# Fitting a minibinder to a DUF6915 domain-containing protein

How do you cover a greasy surface while satisfying the polar groups scattered around it? That was the problem posed by our target, a DUF6915 domain-containing protein from Caudoviricetes, whose largely helical site mixed aromatic and aliphatic side chains with hydroxyls and charges.

Here is the target: MKPYLHGRIHAAKYGGNPNDYADIDDFIDSSKATFPDFRHRAILHSAFGCFIVEQMFGRTRVNSAGLTYSPRDVAEDHIIQDLGFIPTVESYLENMTPQSWMSGTGKQNNKTTKFISLVD

And here is the starting minibinder, with 63 residues and three helices: MSELLRKYMAVPEDQGDLRLEILMELAEEYRDQLESDEAFERYLAFLDEMREEYLQRKEEENQ

Predicted complex (target, then binder):
């Protein structure tokens, strides 16, 4: 999902403007520049990413409309919008073959782009 | 923690190796949320392998 579409959904739920949430949405998506495939989600589209958002942006924040919201809730919503649930780090590690939920497009390939050190 | 996060956001998008290094440091702050020390070690190895793959891919693209 494109970052501005996430922002529109957040604004509908928490008020304010889509741009109020752009820094959170951009952070969760920040690994896209590093990896062109589903692996960009394995780092920050996770409970780990939500933990970092809470540390980075605080437990509560005020939007441009003066309404209080949770940065962690925004990160969780972002991930759910992309994946349908919030994977744990352990979930990614246990499922280090390509899964349809990681990208929304691909089935497992016989030669994955996953690194070898996590697989026997 | 907030200093590492500020550093992460300041890293240019084309320096994914540095971003991954900072994420490995942040994962140490997350260690207590993981089920085991084994899970933590596997996660660090995963991040480090992604960092090495990024560097190799970037070097090949620049040739």
């Amino acid at each position: 999902m494109k970052p501005y579409l996430h922002g529109r959904i957040h604004a509908a739920k928490y008020g304010g403007n889509p741009n109020d949430y752009a820094d959170i949405d951009d952070f969760i998506d920040s690994s896209k520049a590093t990896f062109p495939d589903f692996r960009h989600r394995a780092i920050l589209h996770s409970a780990f990413g939500c933990f970092i958002v809470e540390q980075m942006f605080g437990r509560t924040r005020v939007n441009s409309a003066g309404l209080t919201y949770s940065p962690r809730d925004v990160a969780e919503d972002h991930i759910i919008q992309d994946l349908g649930f919030i994977p744990t780090v352990e979930s990614y590690l246990e499922n280090m073959t390509p899964q349809s939920w990681m990208s929304g497009t691909g089935k497992q390939n016989n030669k994955t782009t996953k690194f070898i050190s996590l697989v026997d | 923690m907030s200093e590492l996060l500020r550093k992460y956001m300041a890293v240019p998008e084309d320096q994914g190796d540095l971003r991954l290094e900072i994420l490995m440091e942040l994962a140490e702050e997350y260690r207590d949320q993981l089920e085991s020390d084994e899970a933590f070690e596997r996660y660090l190895a995963f991040l480090d392998e992604m960092r090495e793959e990024y560097l190799q891919r970037k070097e090949e693209e620049n040739q």

Every structure and binding outcome I'll describe was computed, and none was measured in an assay. A script chose the substitutions, and each candidate was compared with the best design so far, which I'll call the template.

## M to P at position 1

In this binder, M to P at position 1 boosted predicted binding. The N-terminal methionine had rested on target F51 and Q55, whereas proline found no lasting partner. Elsewhere, binder Y30 reached target I52 and binder Q33 met target F48 and F51, although binder A27 left F48. The benefit may therefore have been indirect. Proline joined the template.

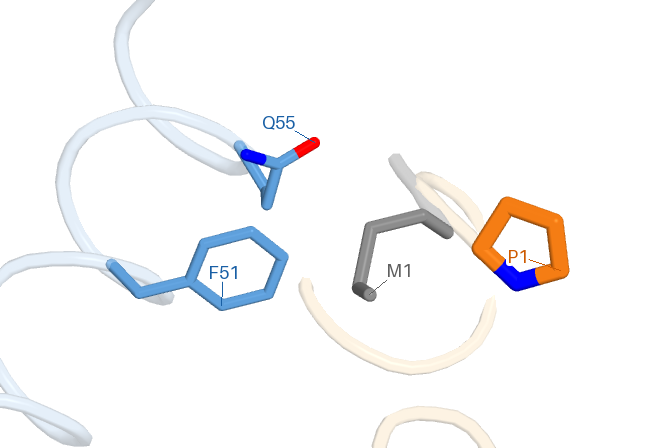
M to P at position 1, with the old side chain in gray, the new one in orange, and target F51 and Q55 in blue. The close-ups each come from a single predicted structure, whose polar contacts are dashed; some don't hold up in repeat predictions, and the text doesn't count them.

## L to M at position 23

The prediction for L to M at position 23 was an improvement. In helix 2, leucine had only grazed target I43 and L44, while methionine settled against L44. Its longer, flexible chain probably reached a hydrophobic surface that branched leucine could not. Methionine was carried forward.

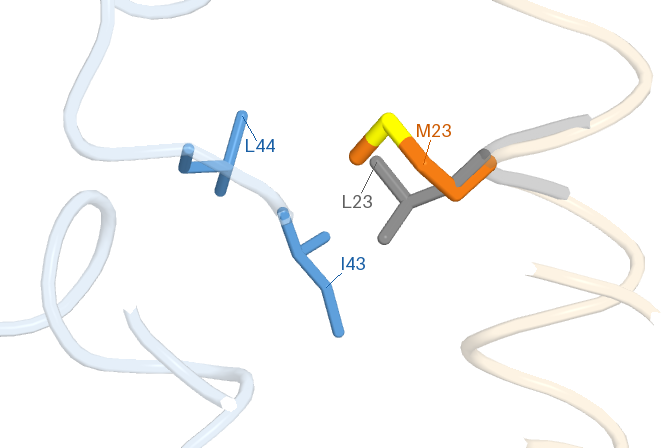
L to M at position 23, beside target I43 and L44.

## L to G at position 34

In silico, L to G at position 34 sharply lowered affinity for the target. This loop leucine had lain against target F48 and V89, and glycine held neither. Removing the side chain likely uncovered hydrophobic surface and loosened the loop. Leucine stayed.

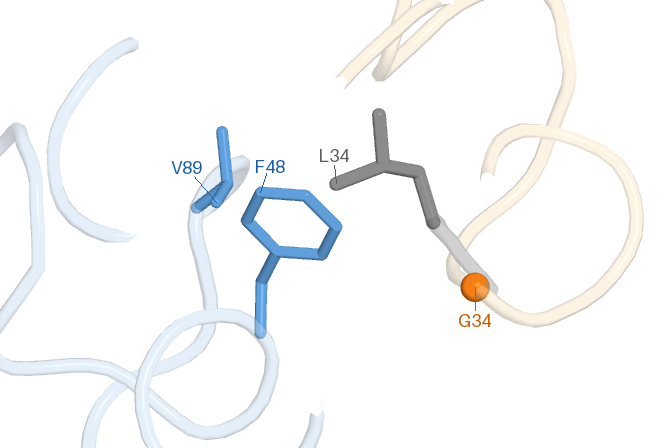
L to G at position 34, beside target F48 and V89.

## Y to L at position 8

In this binder, Y to L at position 8 left predicted binding about the same. From helix 1, tyrosine had touched target F27 and hydrogen-bonded to target S30. Leucine kept only the F27 contact, suggesting that the hydrogen bond was dispensable here. The template kept tyrosine.

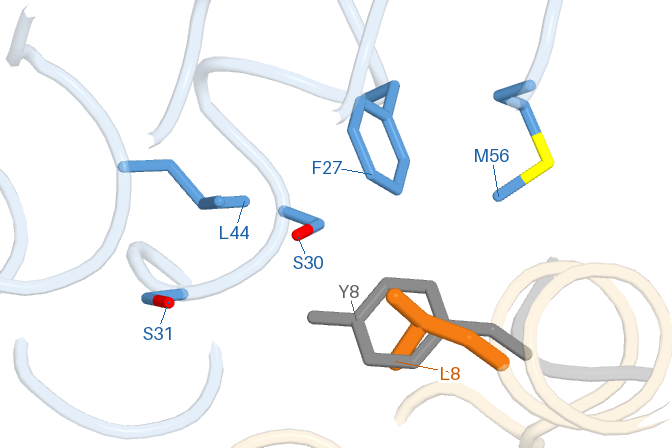
Y to L at position 8, with target F27, S30 and their neighbors.

## R to M at position 42

The computed verdict on R to M at position 42 was a neutral change. Both side chains leaned from helix 3 onto target L93, so methionine plausibly did the same job as arginine's hydrocarbon stem. Arginine remained.

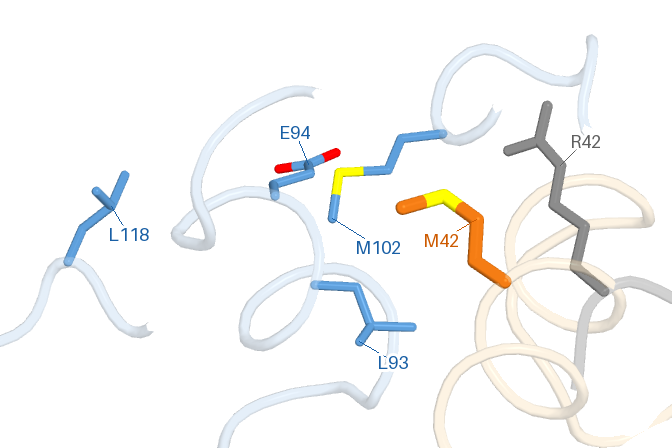
R to M at position 42, near target L93 and E94.

## A to V at position 39 and Y to F at position 43

In silico, A to V at position 39 together with Y to F at position 43 raised affinity. Both sat in helix 3. Valine pressed against target V89 and E90, which alanine had only brushed. Phenylalanine gave up tyrosine's hydrogen bond to the backbone of target I43 but still nestled among target I43, F48 and V89. Better nonpolar packing may explain the gain, though I can't credit either substitution alone. Both entered the template.

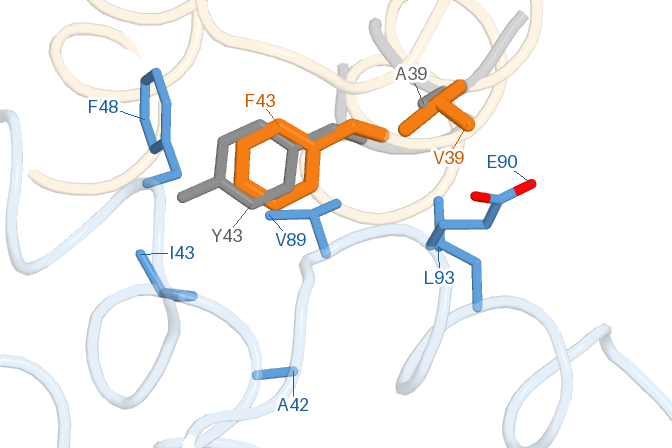
A to V at position 39 and Y to F at position 43, with target I43, F48, V89 and E90.

## E to D at position 53

In this binder, E to D at position 53 made little difference to predicted binding. The shorter acid in helix 3 lost contact with target F35 but preserved the salt bridge to target R39, which may be why it was tolerated. Glutamate stayed.

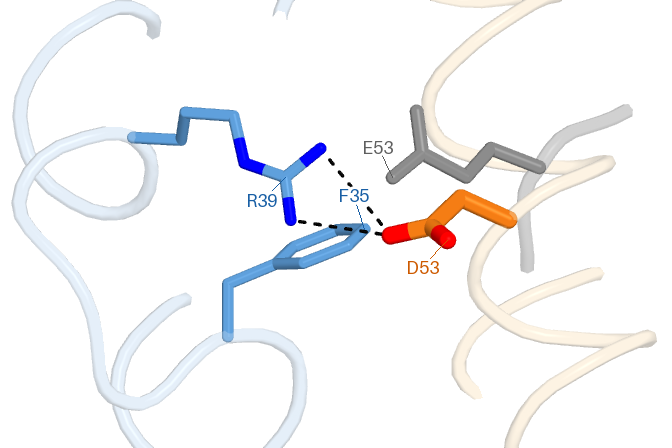
E to D at position 53, beside target F35 and R39.

## V to T at position 39

For V to T at position 39, the prediction was neutral. Threonine, shaped much like valine, kept the contacts with target V89 and E90 and added a hydrogen bond to E90. That bond perhaps only repaid the cost of taking a hydroxyl out of water. The template kept valine.

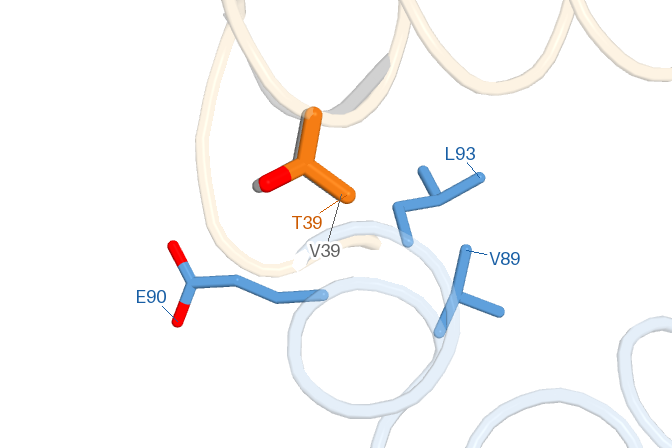
V to T at position 39, with target V89, E90 and L93.

## E to Y at position 35

In silico, E to Y at position 35 greatly lowered affinity. Despite their like charges, this loop glutamate had lain against target E90 and hydrogen-bonded to its backbone, while also touching target T88. Tyrosine went instead to target F48 and V89, as binder Y30 and Q33 lost F48 and binder L34 lost V89. The ring seems to have displaced its own neighbors, and it was dropped.

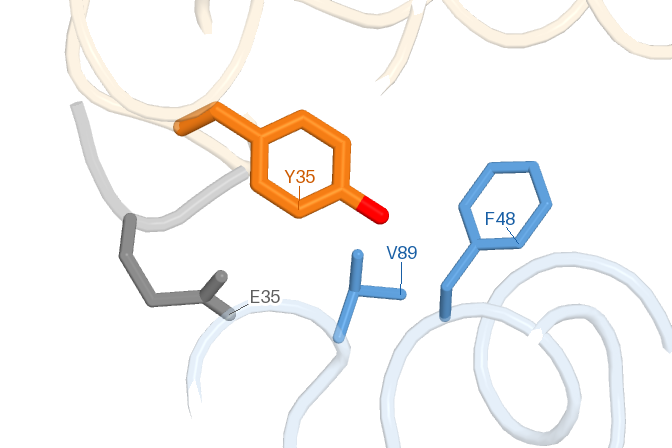
E to Y at position 35 near target F48 and V89, with the old binder overlaid on the new pose.

## R to K at position 31

In this binder, R to K at position 31 did not appreciably alter modelled binding. Neither residue engaged the target steadily from this spot in helix 2, and the charge was conserved. Arginine remained.

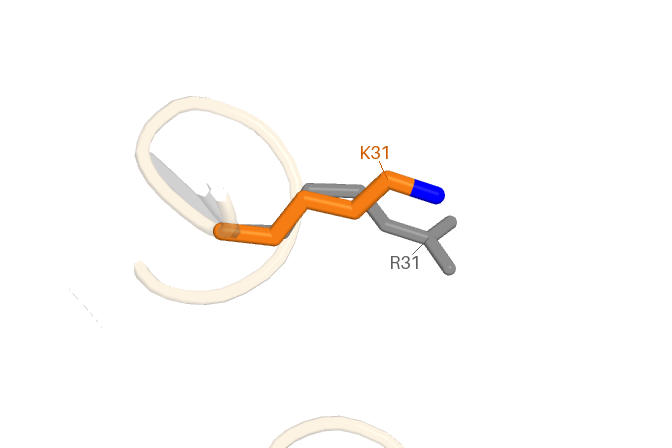
R to K at position 31, with no target residue close enough to draw.

## V to I at position 39 and R to H at position 57

Taken together, V to I at position 39 and R to H at position 57 were predicted to be neutral. Isoleucine kept valine's partners and added target L93. Farther along helix 3, histidine lost arginine's contact with target F35 and its hydrogen bond to the backbone of target T34. The effects may have cancelled, or both may have been small. Neither substitution was kept.

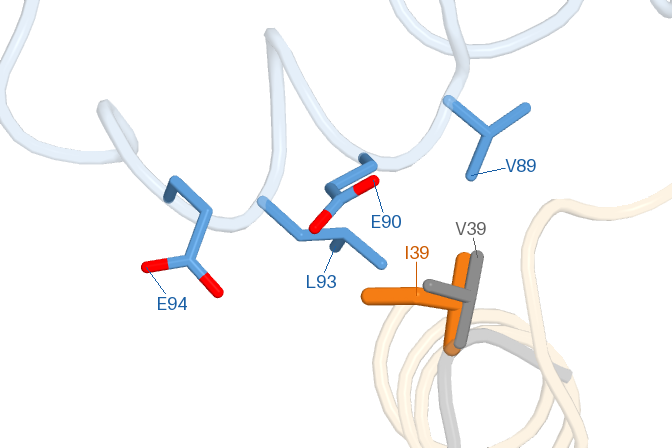
V to I at position 39, with target V89, E90, L93 and E94.

## F to S at position 43

In silico, F to S at position 43 lowered affinity. The ring had fitted against target I43, F48 and V89, whereas serine scarcely reached the target. A small polar group presumably left this hydrophobic patch underfilled. Phenylalanine stayed.

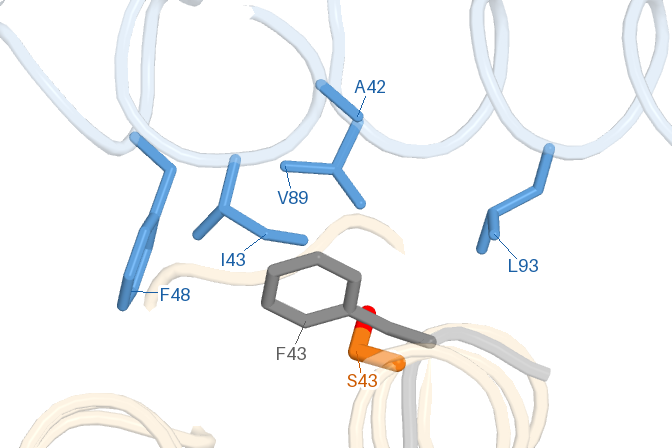
F to S at position 43, near target I43, F48 and V89.

## M to A at position 9

In this binder, M to A at position 9 strengthened predicted binding. Methionine in helix 1 had spanned target F27 and M56, and alanine retained only F27. But binder Y8 now reached target L44, and binder R19 hydrogen-bonded to target S30, while binder L20 and L47 lost contacts. The smaller residue may have let its neighbors seat better. Alanine joined the template.

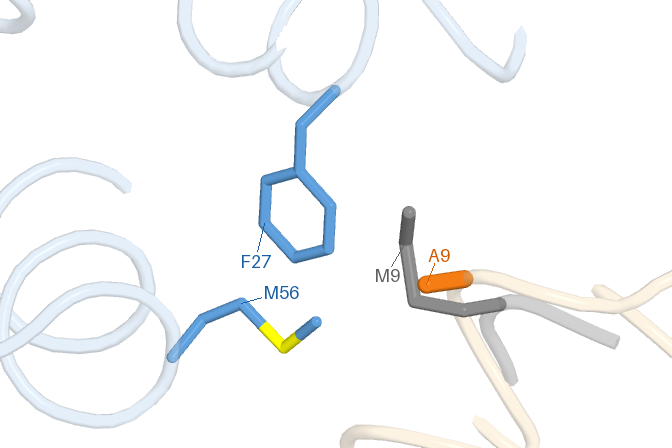
M to A at position 9, beside target F27 and M56.

## E to D at position 49

The modelled outcome of E to D at position 49 was a neutral change. Glutamate in helix 3 had no steady partner. Aspartate touched target T113, outside the main site, to no evident benefit, and the template stood.

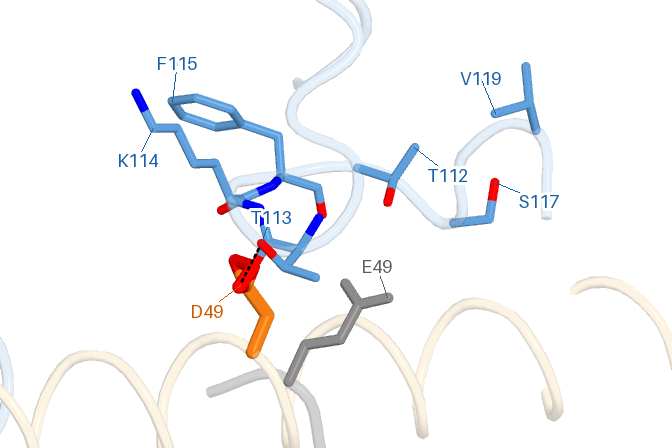
E to D at position 49, with target T113 and its neighbors.

## E to V at position 49

In silico, E to V at position 49 left affinity essentially unchanged. Like glutamate, valine made no lasting target contact, suggesting that charge mattered little here. Glutamate remained.

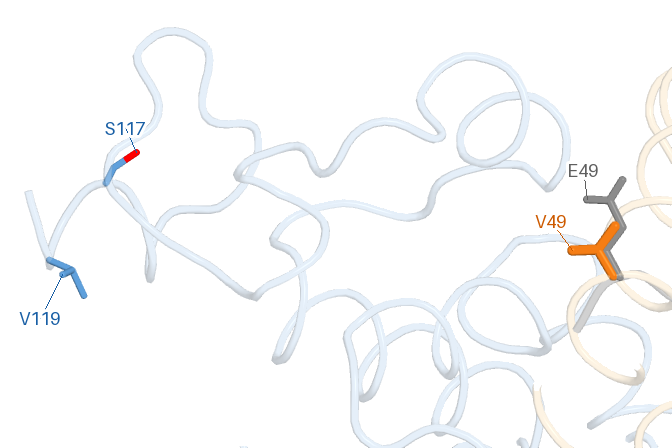
E to V at position 49, near target S117 and V119.

## L to A at position 5 and F to Y at position 43

In this binder, L to A at position 5 with F to Y at position 43 greatly reduced predicted binding. In helix 1, leucine had covered target Q55 and M56, but alanine reached only M56. Tyrosine kept the ring's contacts with target F48 and V89 and regained the hydrogen bond to the backbone of target I43. Meanwhile, binder R19 lost its bond to target S30. Thinner packing, a buried hydroxyl or both could have been responsible. Neither substitution was kept.

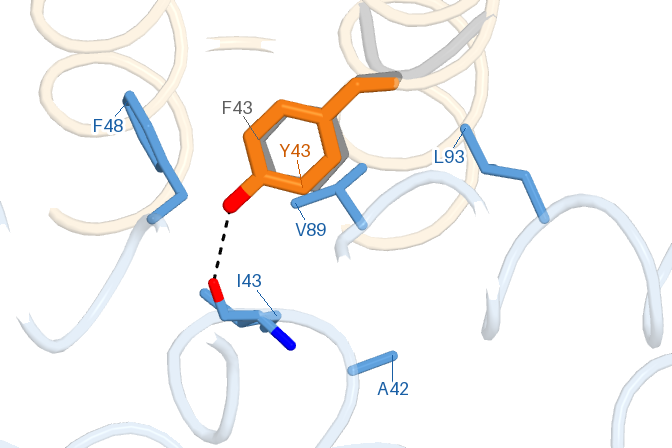
F to Y at position 43, near target I43, F48 and V89.

## R to F at position 6

The prediction for R to F at position 6 was a setback. Arginine in helix 1 had only skimmed target M56, and phenylalanine found no partner, which explains little. The cost may have been indirect, since binder P1 left target M56 and binder Y8 and R19 lost their hydrogen bonds to target S30. Arginine stayed.

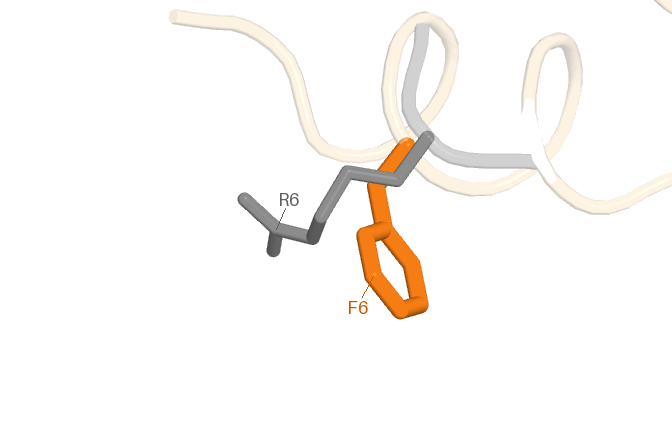
R to F at position 6, with no target residue close enough to draw.

## L to Y at position 20 and E to R at position 35

In silico, L to Y at position 20 with E to R at position 35 lowered affinity. In helix 2, where leucine had made only glancing contact, tyrosine met target I43 and hydrogen-bonded to target T34. Arginine, despite its complementary charge, hardly reached target E90 and lost glutamate's backbone hydrogen bond and its contact with target T88. That loss might have outweighed the new contacts, but neither substitution was tested alone. The template stood.

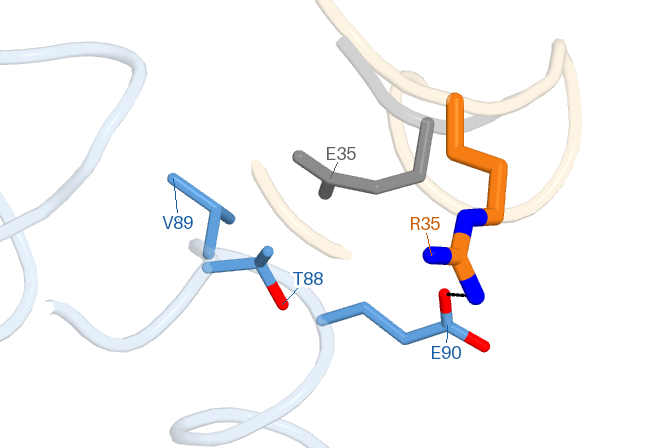
E to R at position 35, with target T88, V89 and E90.

## The substitutions carried forward

The best design overall carried P1, A9, M23, V39 and F43. It was predicted to bind far better than the start, with a confidently modelled interface.

Here is its sequence: PSELLRKYAAVPEDQGDLRLEIMMELAEEYRDQLESDEVFERFLAFLDEMREEYLQRKEEENQ

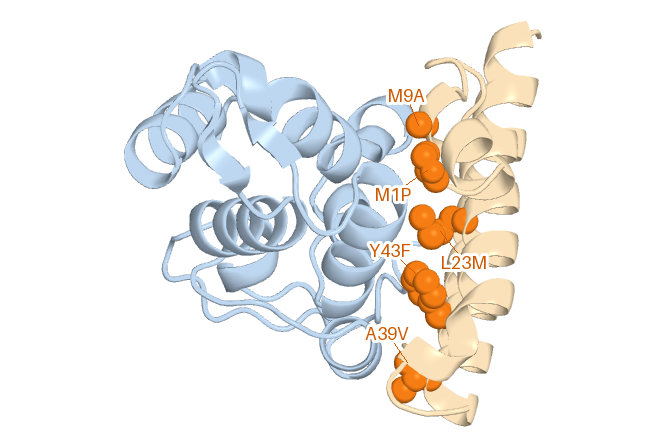
The final complex, with the target in pale blue, the binder in pale orange, and the substituted side chains as orange spheres.

So what did this target want? The predictions favored broad hydrophobic coverage: binder Y30, L34 and F43 around target F48, a flexible M23 against target I43 and L44, and a beta-branched residue at binder position 39, whether V, T or I, beside target V89. Near the binder's N-terminus, they favored proline at 1 and a small residue at 9, and accepted Y or L at 8. Among the polar contacts, they favored keeping binder E35 against the backbone of target E90, and accepted either acid at binder position 53 opposite target R39.

They disfavored stripping binder position 34 or 43 of its large hydrophobic side chain, or placing an aromatic ring at 6 or 35. Trimming L5 and reversing the charge at 35 also looked risky, though each came with a second substitution. Extra hydrogen bonds did not reliably improve predicted binding, and the fit of a side chain among its neighbors appeared to matter more.